# Minibinder substitutions against a Tim44-like domain-containing protein

The target was a Tim44-like domain-containing protein from Burkholderiaceae.

Target sequence: MKNDKRTDSFLTFARTSFLLMQRLWDAGDMEQIRKLVSARLQSRLERDLAARGDRINHTEVKRLDLELIPNSADEIGATVSVRFRGEMREDTDAAIERFEDIWHFLRIDNNEDGWQIDDIEIVI

Starting binder sequence: EERLDLEDAFYLVALYVAVRFGFPFFAFEIDFDDDGITVRARPPPGVSEEDYDRFKKIMEELVRALKSSGEETYDPDEALEELEEKIRELERR

Backbone model:
């Protein structure tokens, strides 16, 4: 049940962040991606992009559902975790596949509106 | 393709414009009403008032373009491509 409007507001931010990241990732645009992510996630994504090679992807998200994960276990800082579920086609000729990610958003300490994507878990 | 309503489409466009301007990644609130929109977020650290005012002006022009299309839902890629076109138009002014 998702009747909380403040929850819905953050979910809008998370949903649009997901869609933006997919576009940037498809293009291999690390210059823009590093503006969204923490340094540790940036390092991981740079390695993953190098392993992908020079391919340019075209991801088509067919369905995208979000769920805030309540009571996240980050006791040291303000982390908000979001589960993304849905279906996507990663290239024009690819099959539609189900996906599930958990993204961890970290609040920047000195900016109440600022965030970084600190980790992305891919759930198989 | 997952399609977005006007509010989500505008939010996506606004987020991309902010990133393109080199702003830190931040969450903002958008209020829609019959007269327009209001973006309620403080300027991120290191962003001049001039740059933030320019960002807000671009957002107001983009929301007007989206509303004038008359569409009820938007494809994310088309929304972002329309943004690129509008930014180029605004830069020529």
């Amino acid at each position: 049940m998702k009747n909380d409007k403040r929850t819905d507001s953050f979910l809008t931010f998370a949903r649009t962040s997901f869609l933006l990241m997919q576009r940037l990732w498809d293009a291999g645009d690390m210059e823009q991606i590093r503006k969204l992510v923490s340094a540790r996630l940036q390092s991981r994504l740079e390695r993953d992009l190098a392993a992908r090679g020079d391919r340019i992807n075209h991801t088509e998200v067919k369905r995208l559902d979000l769920e805030l994960i309540p009571n996240s276990a980050d006791e040291i800082g303000a982390t908000v975790s979001v589960r993304f579920r849905g279906e996507m086609r990663e290239d024009t000729d690819a099959a539609i596949e189900r996906f599930e990610d958990i993204w961890h958003f970290l609040r920047i300490d000195n900016n109440e509106d600022g965030w970084q994507i600190d980790d992305i878990e891919i759930v198989i | 393709e997952e399609r977005l309503d006007l509010e989500d489409a505008f939010y996506l466009v606004a987020l991309y414009v902010a990133v393109r301007f080199g702003f830190p990644f931040f969450a903002f609130e958008i209020d829609f009403d019959d007269d327009g929109i209001t973006v309620r977020a403080r300027p991120p650290p290191g962003v001049s008032e001039e740059d933030y005012d320019r960002f807000k002006k671009i957002m107001e022009e983009l929301v007007r373009a989206l509303k004038s299309s008359g569409e009820e839902t938007y494809d994310p890629d088309e929304a972002l491509e329309e943004l690129e076109e509008k930014i180029r138009e605004l830069e020529r002014r």

All structures and outcomes here came from computed predictions, not from measurements.

## Step 1: Val19Ala

Val19, in the binder's first helix, packed against target Gln32, Lys35 and Leu36 and made a backbone hydrogen bond to Lys35. With Val19Ala, predicted affinity fell sharply. No reliable complex emerged, perhaps because alanine was too small to fill this patch.

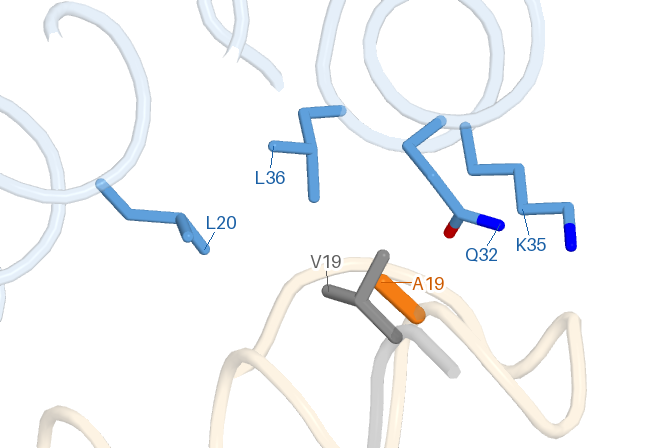
Val19Ala near target Leu20, Gln32, Lys35 and Leu36, with the old side chain gray, the new one orange and target residues blue. Throughout, dashed lines are the polar contacts of just the one model drawn; only those that persist from model to model count as bonds in the text.

## Step 2: Phe26Ala

Binder loop residue Phe26 lay against target Asp113. Relative to the running best, Phe26Ala was predicted to bind worse. Alanine still touched Asp113, but neighboring Phe25 lost target Ile117, suggesting that the ring helped position the loop.

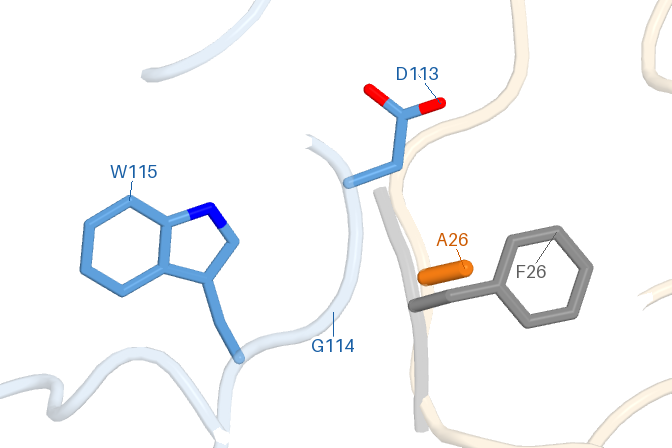
Phe26Ala beside target Asp113, Gly114 and Trp115.

## Step 3: Glu2Ile and Tyr11Phe

Glu2, in the binder's N-terminal loop, formed a salt bridge with target Arg15 and met Val61 through packing and a backbone hydrogen bond. Tyr11, in the first helix, rested on target Thr12, Phe13 and Thr16. These substitutions left predicted affinity about unchanged and were not kept.

Ile2 retained the backbone bond and packed along target Val61 to Leu64, while Phe11 kept tyrosine's partners. Binder Phe26 gained Gly114, but Phe25 lost Leu36, Trp115 and Ile117. Gains and losses may have canceled.

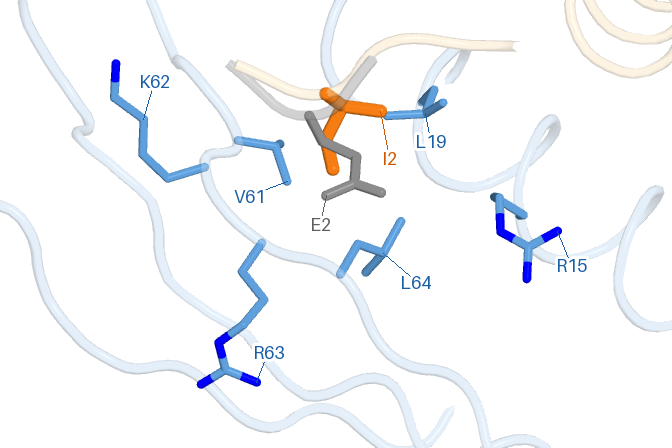
Glu2Ile among target Arg15, Leu19 and Val61 to Leu64.

## Step 4: Glu2Arg and Leu12Arg

Binder Glu2 paired with target Arg15, while first-helix Leu12 packed on target Thr16 and Leu20. In the prediction, the two arginines strongly disfavored complex formation. No dependable pose was found. Repulsion from Arg15 or a charge against Leu20 could each have been responsible.

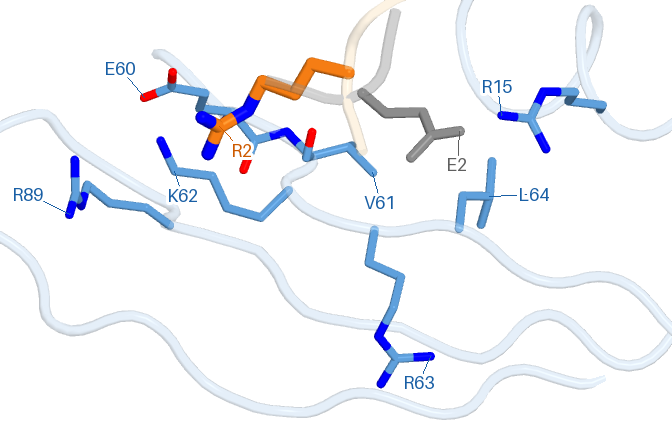
Glu2Arg near target Arg15 and Glu60 to Leu64, with the variant laid onto the earlier design's pose.

## Step 5: Leu12Ile and Tyr16Asn

Binder Leu12 and Tyr16, a helical turn apart, both touched target Leu20, and Leu12 also touched Thr16. What this variant did to predicted binding was reduce it greatly. Its placement was uncertain. A differently branched side chain and a small polar one may together have covered Leu20 poorly.

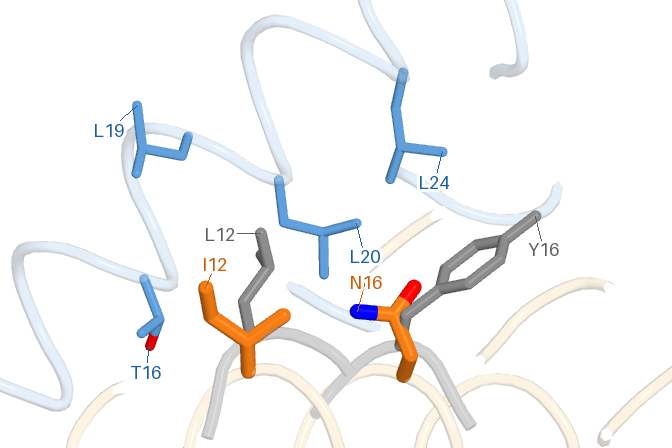
Leu12Ile and Tyr16Asn facing target Thr16, Leu19, Leu20 and Leu24.

## Step 6: Leu12Gln and Phe25Ser

Binder Leu12 sat on target Thr16 and Leu20. Phe25, in the loop after the first helix, packed against target Phe13, Leu36 and Ile117 and hydrogen-bonded to Trp115 backbone to backbone. Under these substitutions, computed affinity went far down. There was no credible pose, plausibly because both hydrophobic contacts had been given polar side chains.

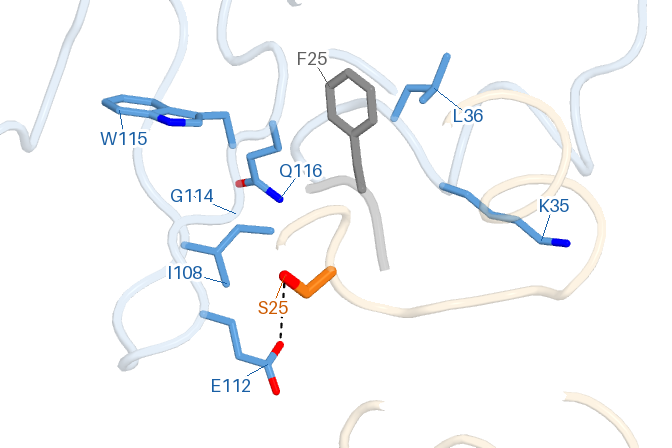
Phe25Ser near target Lys35, Leu36, Trp115 and Gln116.

## Step 7: Leu4Met and Phe25Gln

Leu4, in the binder's N-terminal loop, touched target Leu19, while Phe25 occupied the patch around target Phe13, Leu36 and Ile117. With both replaced, expected affinity decreased steeply. The complex could not be modelled reliably. Glutamine in a nonpolar patch seemed the likelier cause, though neither substitution was tested alone.

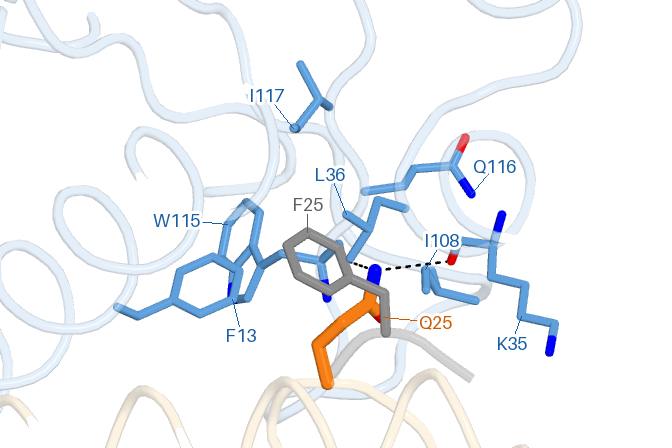
Phe25Gln near target Phe13, Leu36, Trp115 and Ile117.

## Step 8: Phe26Leu

The ring of binder Phe26 rested on target Asp113. Compared with the running best, Phe26Leu was predicted to bind less well. Leucine only grazed Asp113. Binder Phe25 lost Ile117 and its backbone bond to Trp115, and Ala27 lost Phe13, so hydrophobicity alone apparently could not hold the loop in place.

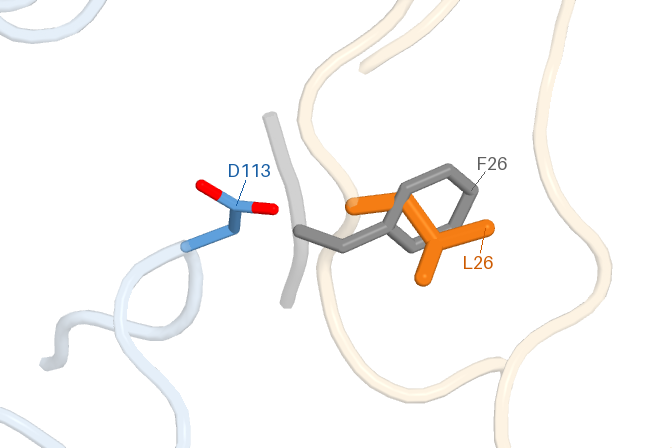
Phe26Leu beside target Asp113, with the old binder laid onto the new pose.

## Step 9: Phe26Met

Binder Phe26, again starting against target Asp113, became a flexible methionine. This lowered predicted affinity. Met26 merely brushed target Phe13, Asp113 and Gly114, and binder Tyr11 lost Thr16. Together with the alanine and leucine results, this suggested a preference for a broad, rigid ring.

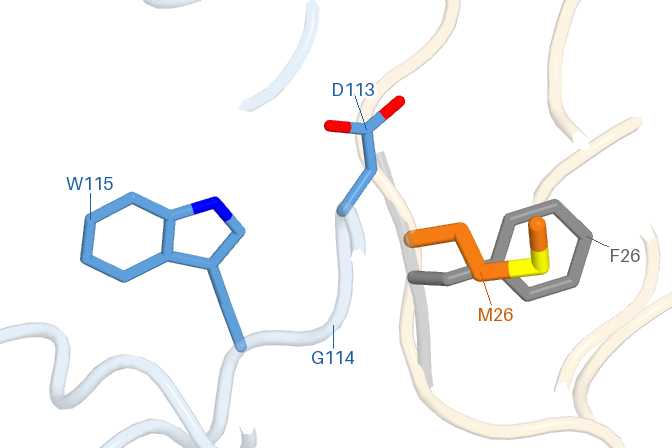
Phe26Met beside target Asp113, Gly114 and Trp115.

## Step 10: Val17Leu

Val17, in the binder's first helix, had no consistent contact with the target. Relative to the running best, Val17Leu was predicted to favor complex formation, and it was carried forward. Leu17 made no consistent contact either, so the interface did not explain the gain. Leucine generally suits helices better than valine and may have steadied this one.

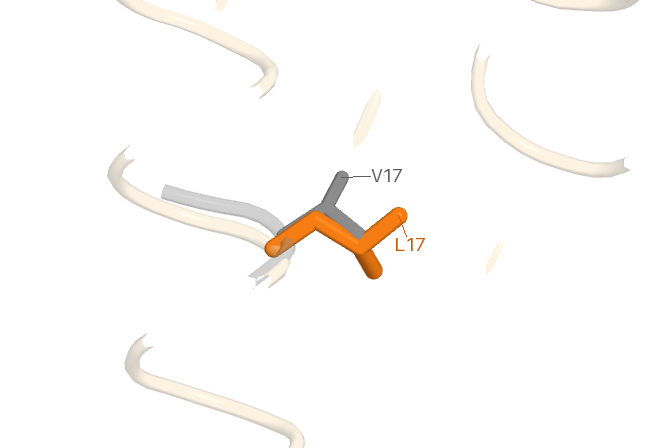
Val17Leu, with no target residue close enough to be drawn.

## Step 11: Glu1Ser and Glu2Val

Binder Glu1 sat near the like-charged target Glu60. In the running best, Glu2 paired with target Arg15 and both packed against and hydrogen-bonded to Val61 and Leu64. The variant improved predicted binding greatly, and both substitutions were carried forward.

Ser1 packed on Glu60 and made a backbone hydrogen bond to it. Val2 kept the Val61 interactions but gave up Arg15 and Leu64, and binder Pro45 gained target Glu112. Relief of charge repulsion and valine's fit alongside a strand were both plausible reasons, but could not be separated.

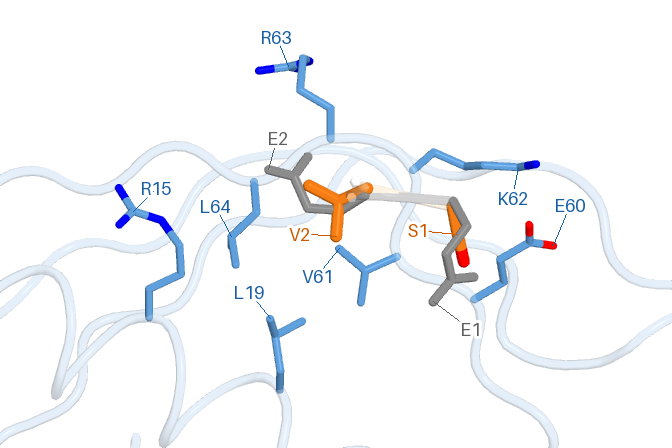
Glu1Ser and Glu2Val near target Arg15, Leu19 and Glu60 to Leu64.

## Step 12: Arg20Lys and Pro44Tyr

Binder Arg20, in the first helix, packed on target Gln32, while loop residue Pro44 had no lasting target contact. Under these substitutions, modelled affinity went down. Lys20 kept Gln32, and Tyr44 packed on and hydrogen-bonded to target Glu112. However, binder Phe25 lost Ile117 and its backbone bond to Trp115, and Ala27 lost Phe13. Those losses may have outweighed the new contact.

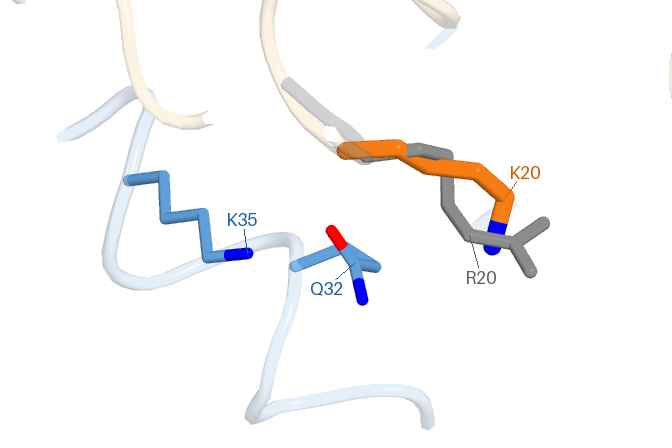
Arg20Lys near target Gln32 and Lys35.

## Step 13: Tyr11Arg and Val19Ala

Binder Tyr11 covered target Thr12, Phe13 and Thr16, and Val19 met Gln32, Lys35 and Leu36. With both substitutions, expected affinity dropped sharply. Arg11 reached only Thr12, while Ala19 kept just Leu36 and the backbone bond to Lys35. Binder Leu15 lost Phe13 and Thr16, and Pro76 lost Leu19, although Val2 gained Arg63. The helix appeared less well seated, and step 1 suggested that Val19Ala could do much of this harm alone.

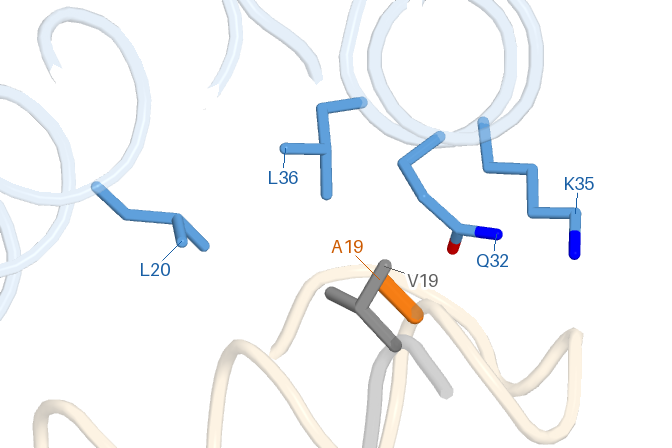
Val19Ala near target Leu20, Gln32, Lys35 and Leu36.

## Step 14: Asp8Ser

Asp8, in the binder's first helix, formed a salt bridge with target Arg15. Relative to the running best, Asp8Ser was predicted to bind worse. Serine made only glancing contact with target Thr12 and Thr16, and binder Pro45 lost Glu112. Val2 reached target Arg63 and binder Arg40 paired with Asp113, but this apparently did not compensate. With Glu2 already gone, Arg15 had probably lost its remaining acidic partner.

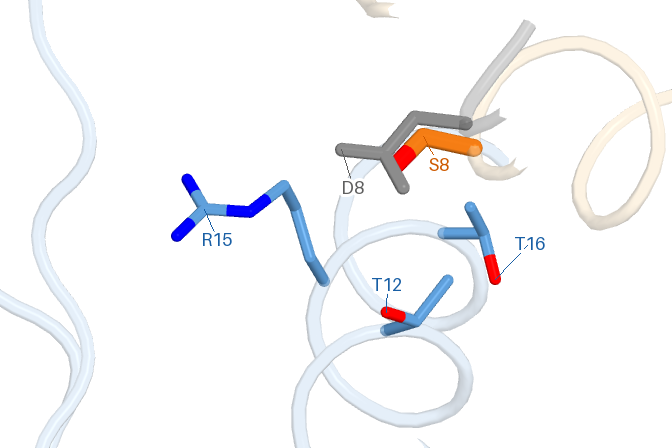
Asp8Ser near target Thr12, Arg15 and Thr16.

## Step 15: Asp33Thr and Pro44Tyr

Neither Asp33, in the binder's first strand, nor loop residue Pro44 touched the target consistently. Replacing both lowered computed affinity. Thr33 stayed clear of the interface, and Tyr44 packed on and hydrogen-bonded to target Asn111. Binder Pro45 lost Glu112, and Pro76 lost Leu19. Removing proline may have loosened the loop here and in step 12, though Pro44Tyr was never tested alone.

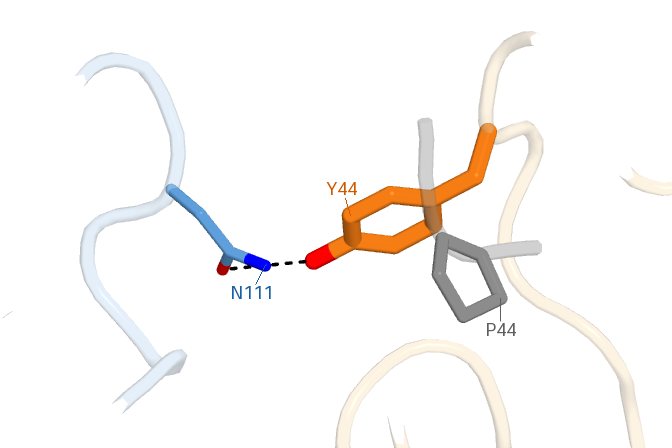
Pro44Tyr beside target Asn111.

## Step 16: Leu15Ile and Glu81Leu

Binder Leu15, in the first helix, packed on target Phe13, Thr16, Ser17 and Leu20, while Glu81, in the third, only skimmed target Arg23. In the prediction, this pair disfavored complex formation relative to the running best. Ile15 retained only Thr16 and Leu20, and Leu81 made no steady contact. Pro45 again lost Glu112, and Pro76 lost Leu19. Isoleucine's shape may have fitted less well, but removing an acid near Arg23 could also have contributed.

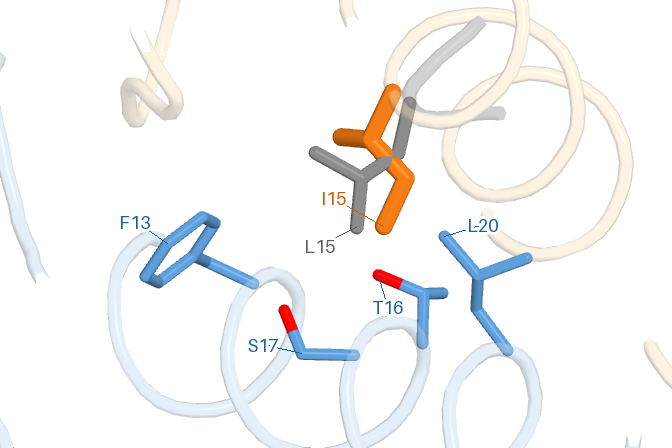
Leu15Ile among target Phe13, Thr16, Ser17 and Leu20.

## The final design

The best design came from step 11 and carried Glu1Ser, Glu2Val and Val17Leu. It had a confidently modelled interface and was predicted to bind far better than the start.

Final binder sequence: SVRLDLEDAFYLVALYLAVRFGFPFFAFEIDFDDDGITVRARPPPGVSEEDYDRFKKIMEELVRALKSSGEETYDPDEALEELEEKIRELERR

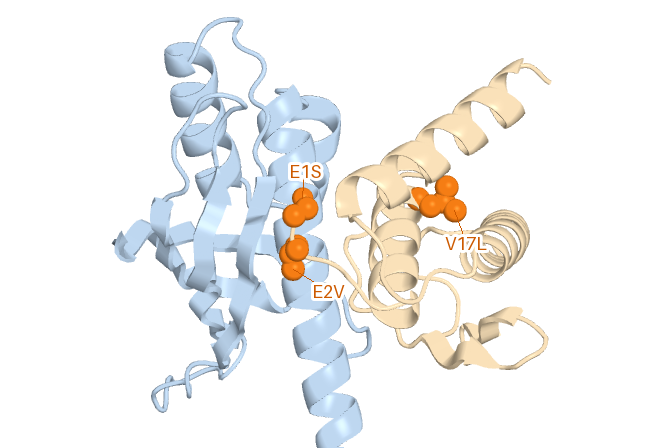
The final complex, with the target pale blue, the binder pale orange and side chains that differ from the start as orange spheres.

## What the target wanted from a binder

The predictions favored a largely hydrophobic face on the binder's first helix. It had an aromatic at position 11 against target Phe13, leucines at 12 and 15 and tyrosine at 16 around target Leu20, and valine at 19 against target Leu36. In the following loop, they favored Phe25 on the target's nonpolar patch and Phe26 beside Asp113, with backbone bonds from binder residues 25 and 27 to target Trp115 and Asp113.

Around this core, the preferred design had an uncharged Ser1 and Val2 along target Glu60 and Val61, Asp8 opposite target Arg15, and leucine at 17, away from the interface. Binder Asp77 and Glu84 paired with target Arg23, although neither was varied.

The predictions argued against shrinking Val19, removing the Phe26 ring or dropping the charge of Asp8. Evidence from paired substitutions also cautioned against polar or charged replacements at 11, 12, 16 and 25, isoleucine at 12 or 15, and tyrosine in place of Pro44.